Substitutions in a nanobody against an ATP-cone domain

The target was an ATP-cone domain-containing protein from Candidatus Woesebacteria.

Target sequence: MSGVLQIQKKDGSSQDYDRRKLLTSLIRAQATPEQAMRVATDIETWLVSQNIQVVKSDDIKARIMEDLNKINPDAAHAYEVYKKAVAEAQK

Starting nanobody, numbered sequentially along the chain: QVQLVESGGGLVQPGGSLRLSCVDSRSISSLVIMNWYRQAPGKERELVAALDFEGGTAYADSVKGRFTISRDNAKNTVYLQMRDLKPEDTAVYYCNLFDLDRERESPWGQGTQVTVSS

Modelled complex:
């Protein structure tokens, strides 16, 4: 598929979904590389099942948190804390 | 295949400092995450610090404020600066990288022993 799925943020801006950025965020949250790859694959499978070209940022984040929490709850917490800190800094 | 070599370990008193080095035998692409792990006897290997390609860092709670990961791209070297060392930091320290394009970890090297004893 040559088209790139878009993530729409609350302010109306968008960015491309990027597996490498997701993997980086998960490993920064201290998921193992294997866990990060599994979550990224599960997220991509979920996105395909939604049959959409644009996903809301909150929806993809919630699904990432759900999948990560099943295998590494500490990483899920760290991921959430990091995302909140980034959102606060952007104010 | 990337081969990373750790050095800089040793015996140090509590409160002391060490700087570990991790040298890459070839020039690494910019799309990697560099990691330091440690493994104490009878324990599983644990992540200590990570440095991503954008300069973002993460640290284990037990070392925050005491350890700093950095890199020198001109020397193909990643550092772990350890300060205020404690007996609990005694372990073999390993570096590795995760290649974001290939989605593969580098092989584990021999590591470098850090021993903190009074």
């Amino acid at each position: 598929m040559s088209g790139v799925l878009q993530i729409q943020k609350k302010d109306g801006s968008s960015q491309d979904y990027d597996r490498r950025k997701l993997l980086t965020s998960l490993i920064r949250a201290q998921a193992t590389p294997e866990q990060a790859m599994r979550v990224a694959t599960d997220i991509e499978t979920w996105l395909v099942s939604q049959n959409i070209q644009v996903v809301k940022s909150d929806d993809i984040k919630a699904r990432i948190m759900e999948d990560l929490n099943k295998i590494n709850p500490d990483a899920a917490h760290a991921y959430e804390v990091y995302k909140k800190a980034v959102a606060e800094a952007q104010k | 295949q990337v081969q990373l070599v750790e050095s800089g370990g040793g015996l140090v008193q509590p409160g002391g400092s060490l700087r570990l080095s991790c040298v890459d035998s070839r020039s690494i692409s910019s799309l990697v995450i560099m990691n330091w792990y440690r493994q104490a006897p009878g324990k599983e290997r644990e992540l200590v610090a990570a440095l991503d390609f954008e300069g973002g860092t993460a640290y284990a709670d037990s070392v925050k404020g005491r350890f700093t990961i950095s890199r020198d791209n001109a020397k193909n070297t990643v550092y772990l600066q350890m300060r205020d060392l404690k007996p609990e930091d005694t372990a073999v320290y390993y570096c590795n990288l995760f290649d974001l394009d290939r989605e593969r970890e580098s092989p584990w090297g021999q590591g470098t022993q850090v021993t903190v004893s009074s």

All structures and binding outcomes here are predictions, with no experimental measurements behind them.

Trial 1 combined D52Q and T57W in the binder's CDR2 with F98Q and E105F in CDR3. Predicted affinity decreased sharply. D52 had formed a salt bridge with target R28, and F98 had rested against target I27, P33 and M37. The glutamines removed a negative charge and a hydrophobic ring, both plausible losses, but the variant could not be placed reliably and no single substitution could be blamed.

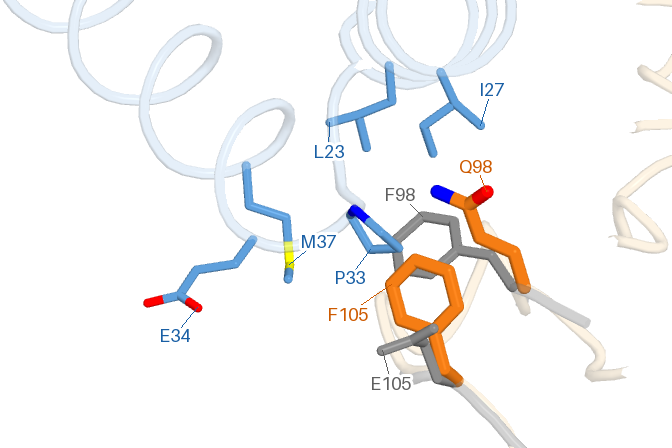
F98Q and E105F laid onto the earlier design's pose near target I27, P33 and M37, with old side chains gray, new ones orange and target residues blue. Dashes in these pictures mark polar contacts in a single prediction; the discussion ignores those that don't recur across predictions.

Trial 2 made Y59F in CDR2, and predicted affinity was essentially unchanged. Y59 had made a backbone hydrogen bond to target Q30, whereas F59 only grazed that residue. The tyrosine hydroxyl appeared dispensable, but the starting design stayed in place.

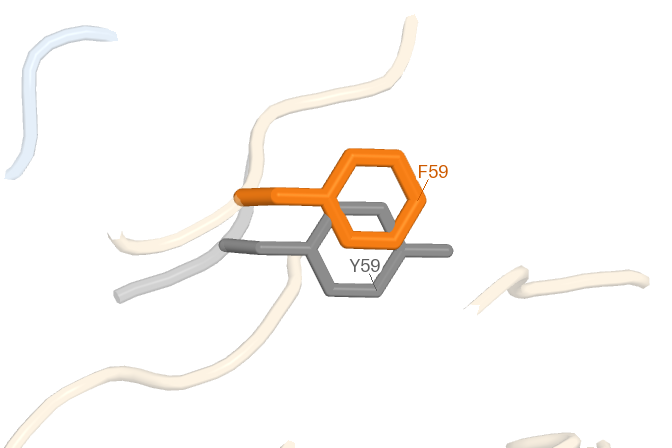
Y59F, with no target residue close enough to be drawn.

Trial 3 introduced V32T in CDR1 with D101R and E105Y in CDR3. The calculation strongly disfavored the set. V32 had no stable target contact, E105 had lain against target P33, and D101 had formed a salt bridge with target R20. Putting one arginine opposite another was a likely source of trouble, though no dependable complex emerged to confirm it.

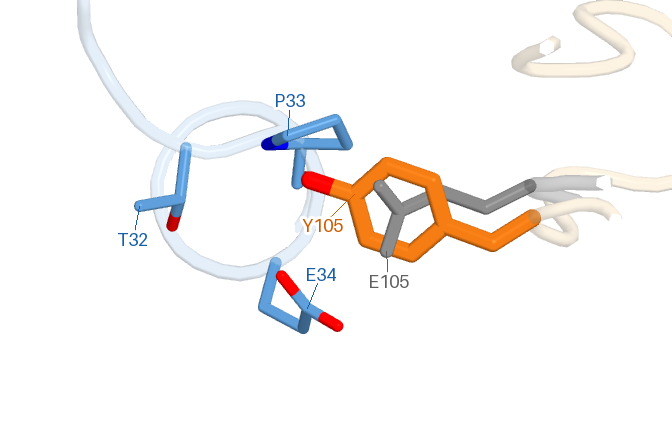
E105Y beside target T32, P33 and E34.

Trial 4 tested D52N alone, and the modelled interface deteriorated badly. D52 had sat against target T24 while pairing with target R28; with asparagine, the nanobody had no convincing placement. Asparagine is nearly the same size and shape as aspartate but is neutral, so the negative charge was probably what mattered.

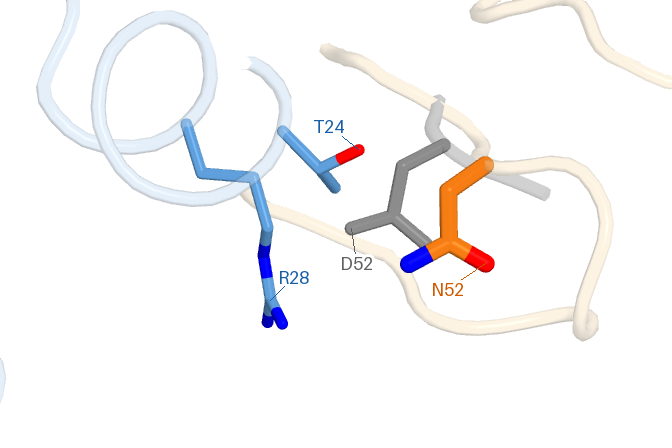
D52N with target T24 and R28.

Trial 5 spread L31I, D52N, G56L and L100V across all three CDRs. Predicted affinity fell steeply. L31 and G56 had only brushed the target, while L100 had nestled against target R20 and L23, which a shorter valine might struggle to reach. The new contacts were uncertain, and since D52N had been so damaging alone, the trial said little about the other three.

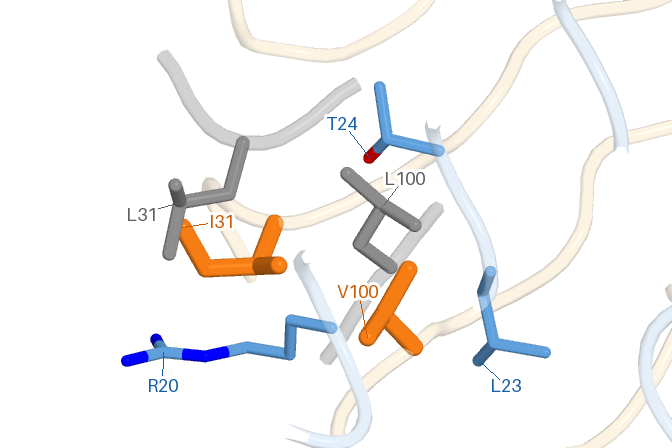
L100V and L31I near target R20, L23 and T24.

Trial 6 tried Y59H, which the calculation neither favored nor disfavored. As with phenylalanine, the backbone hydrogen bond to target Q30 gave way to a glancing contact. Two different rings had now stood in for tyrosine, suggesting that little depended on this side chain. The substitution was not kept.

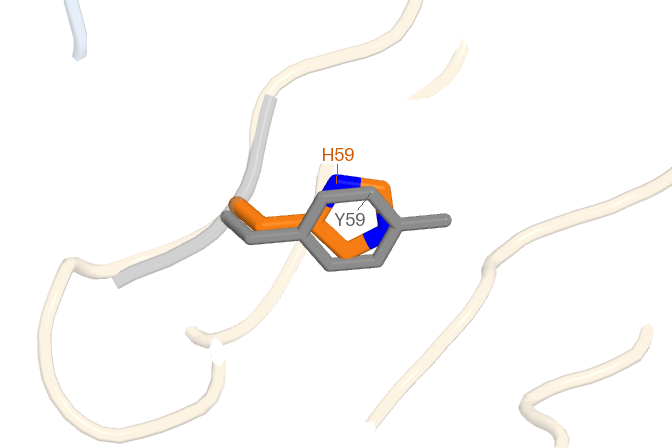
Y59H, with no target residue within drawing range.

Trial 7 brought together L31G, Y59Q and E103L, and predicted affinity decreased greatly. In CDR3, E103 had done two jobs: its carboxylate paired with target R19, and it also lay against target L23 and M37. Leucine could offer hydrophobic contact but no charge. That may explain why no reliable binding mode was found, although the other substitutions could have contributed.

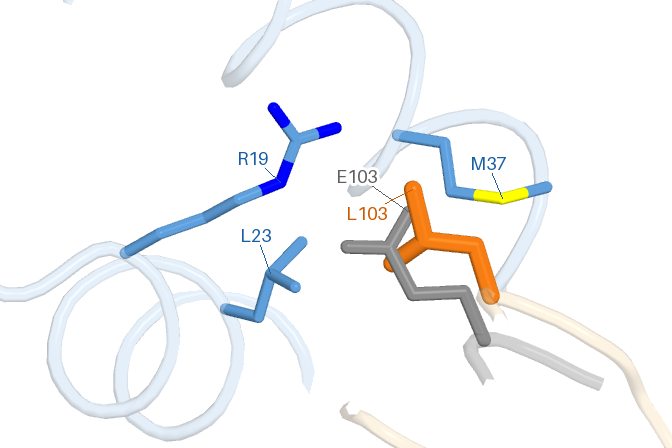
E103L with target R19, L23 and M37.

Trial 8 made the single substitution F98H. It was heavily disfavored by the calculation. Phenylalanine had covered the nonpolar patch of target I27, P33 and M37, and the histidine variant could not be positioned with any certainty. Histidine is also a flat ring, but smaller and more polar, so the patch seemed to need a substantial hydrophobic partner.

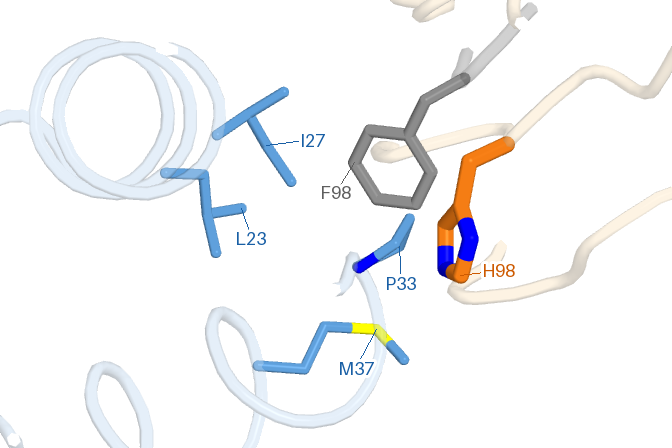
F98H among target L23, I27, P33 and M37.

Trial 9 joined A58S in CDR2 to R104T and E105L in CDR3. Predicted affinity held about level. S58 leaned on target R28 as alanine had, L105 preserved the contact with target P33, and position 104 made no lasting contact either way. Binder T57 gained a backbone hydrogen bond to target R28, but with no overall benefit, the set was left behind.

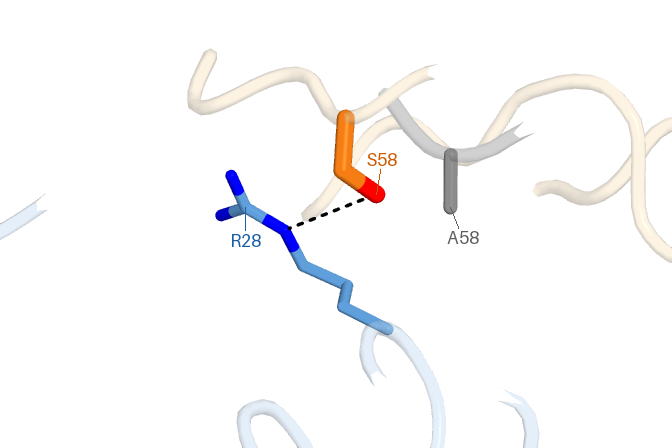
A58S next to target R28.

Trial 10 placed F98M, E103Y and E105M in CDR3, and the modelled interface deteriorated severely. A flexible methionine replaced the rigid ring on the target's hydrophobic patch, and tyrosine removed the charge that had paired with target R19. Either could have been costly, but there was no trustworthy structure to separate these effects from the change at 105.

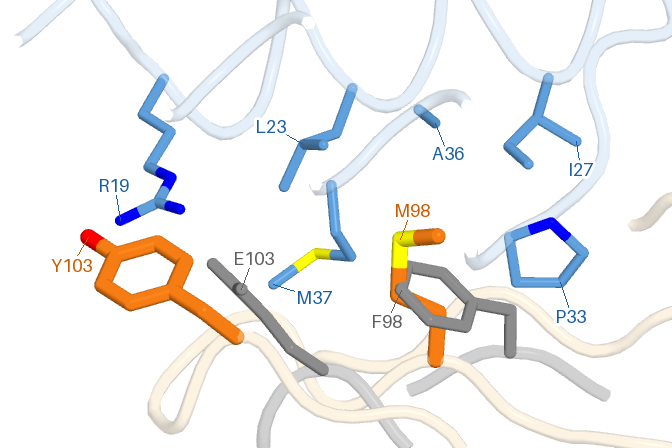
F98M and E103Y near target R19, L23, I27, P33 and M37.

Trial 11 comprised I28T in CDR1, E54Q and G56V in CDR2, and E103N. The result was a large decrease in predicted affinity. Of the four original residues, only E103 had engaged the target substantially, making its salt bridge to target R19 the leading suspect. All three variants that replaced E103 lacked a credible placement, though each carried other substitutions too.

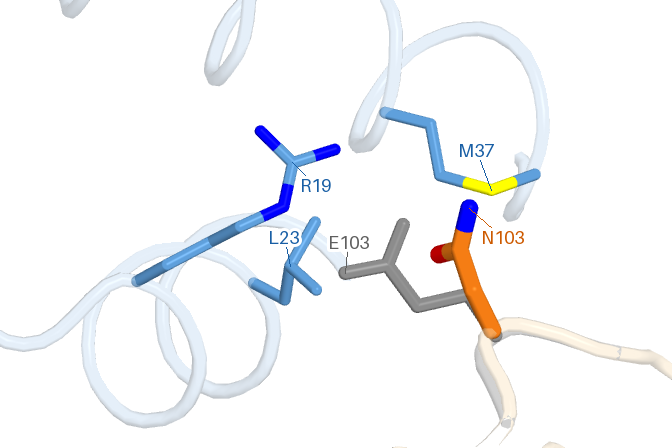
E103N laid onto the earlier design's pose, with target R19, L23 and M37.

Trial 12 took A58S by itself. Predicted affinity increased, and this became the best design so far. Serine kept alanine's contact with target R28 and added a hydrogen bond to that residue's backbone, while the backbone of binder T57 also bonded to R28. A small hydroxyl seemed well suited to this spot. The serine's hydrogen bond had been absent in trial 9, where the accompanying CDR3 substitutions may have offset the benefit.

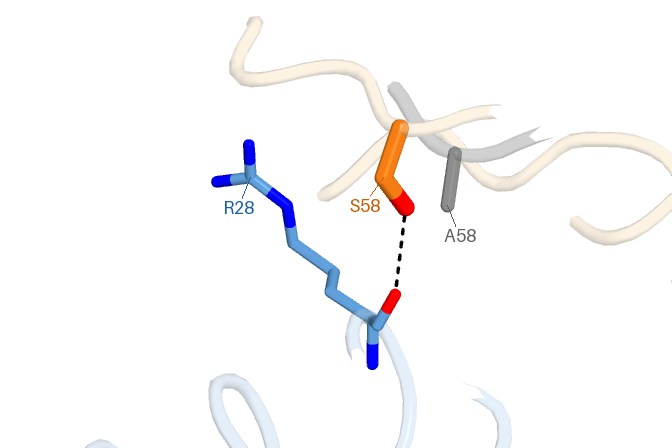
A58S and target R28.

Trial 13 added G56Y in CDR2 to the S58 design, and the modelled interface improved. Glycine had hardly reached target R28, whereas tyrosine lay against both R28 and Y82 of the target. An aromatic ring offers a broad surface to arginine and to other rings, which probably helped.

The surroundings shifted too. Binder E54 gained a salt bridge to target R28, binder F53 met target T24, and framework residue L47 met target T32. Binder I33 and D52 lost their contacts with T24, and T57 its backbone hydrogen bond. Y56 was carried forward.

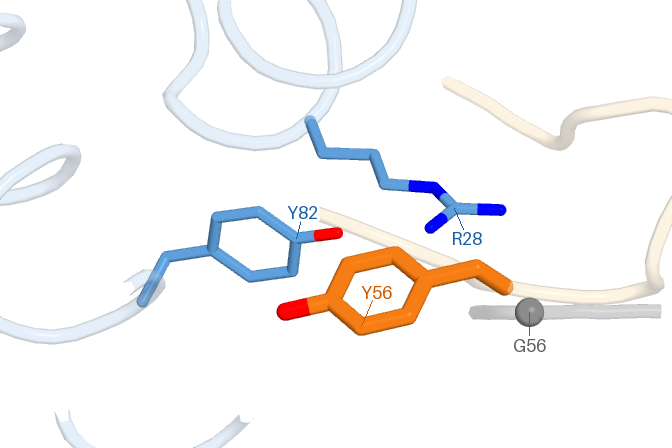
G56Y with target R28 and Y82.

Trial 14 changed that same position with Y56K. Predicted affinity dropped far below that of the best design so far. Lysine still lay along target R28 and even hydrogen-bonded to target Y82, but it brought a positive charge close to the arginine. Repulsion, together with removal of the ring, was the likely cost. Binder I33 and D52 regained target T24, while binder L47, A60 and F98 lost contacts with target T32, Q30 and L23, respectively. Tyrosine stayed.

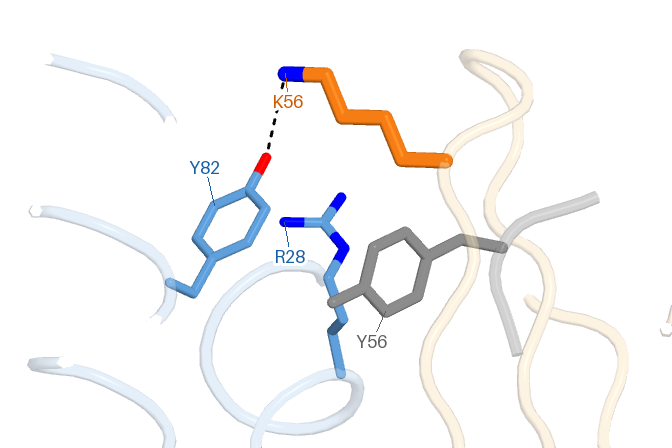
Y56K with target R28 and Y82.

Trial 15 revisited Y59F, now alongside Y56 and S58, and predicted affinity barely moved. In this background, tyrosine and phenylalanine both merely skimmed target Q30. Binder F98 lost a contact with target L23 at no evident cost, and the best design so far remained as it was.

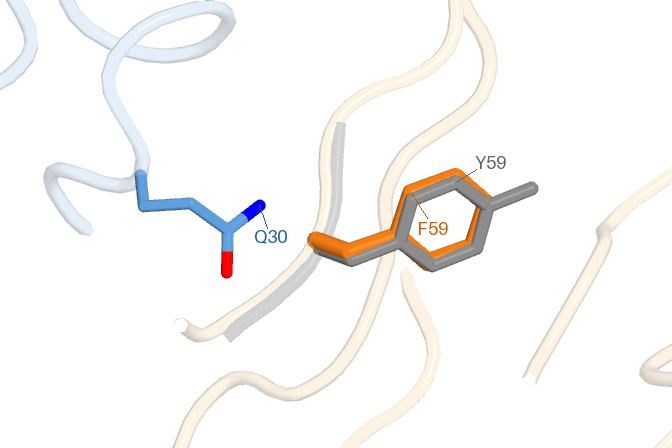
Y59F near target Q30.

Trial 16 combined V32D and M34L in CDR1 with Y59F and E105Q. The calculation favored this set, and all four were kept. Positions 32 and 34 had no persistent target contact before or after, F59 remained at the fringe of target Q30, and Q105 rested on target P33 as glutamate had. The contact between binder F98 and target L23 again disappeared. These contacts did not explain the gain.

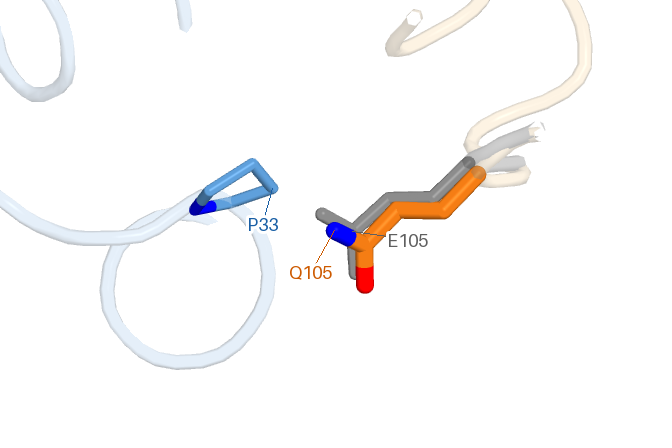
E105Q beside target P33.

Trial 17 built on that design with L31I and N35L in CDR1 and F53Y in CDR2. Predicted affinity rose, and the three were retained. N35 had only brushed target I27 and P33, whereas L35 settled against P33. I31 gave up a faint contact with target R20, and Y53 lightly touched target R20 as well as T24. A nonpolar leucine beside the hydrophobic patch was an appealing explanation, but it was never tested alone.

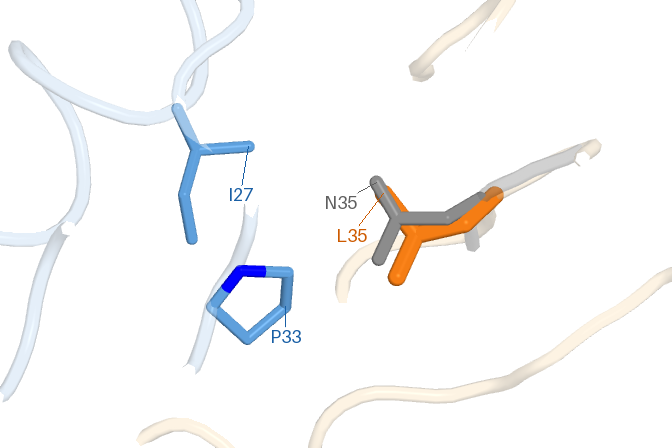
N35L near target I27 and P33.

The design from trial 17 was the best overall, with a predicted affinity far above that of the start and a confidently modelled interface. It carried L31I, V32D, M34L, N35L, F53Y, G56Y, A58S, Y59F and E105Q.

Final sequence: QVQLVESGGGLVQPGGSLRLSCVDSRSISSIDILLWYRQAPGKERELVAALDYEGYTSFADSVKGRFTISRDNAKNTVYLQMRDLKPEDTAVYYCNLFDLDRERQSPWGQGTQVTVSS

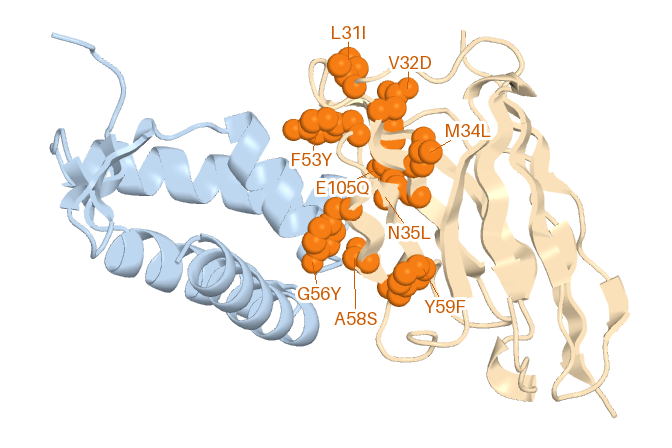
The whole final complex, with the target pale blue, the binder pale orange and side chains that differ from the start as orange spheres.

Taken together, the predictions favored a binder that covered the target's helical hydrophobic patch and met the nearby arginines with acids. Binder F98 lay on target I27, P33 and M37, supported by nonpolar I33 on I27, L35 on P33 and L100 on L23. Binder D52 and E54 paired with target R28, D101 with target R20, and E103 with target R19. Single substitutions supported the need for a negative charge at 52 and a hydrophobic ring at 98, while the case for acids at 101 and 103 rested on contacts and combined substitutions.

Around target R28, the calculation favored an aromatic side chain at binder position 56, which also reached target Y82, and a small hydroxyl at 58. Binder S58, L47 and A60 together held the target's loop at Q30. Binder positions 59 and 105 were more forgiving, accepting phenylalanine or histidine at the first and, alongside other changes, leucine or glutamine at the second. The predictions argued against neutralizing or reversing the acids at 52, 101 and 103, putting a polar side chain at 98, or bringing a positive charge to 56, next to target R28.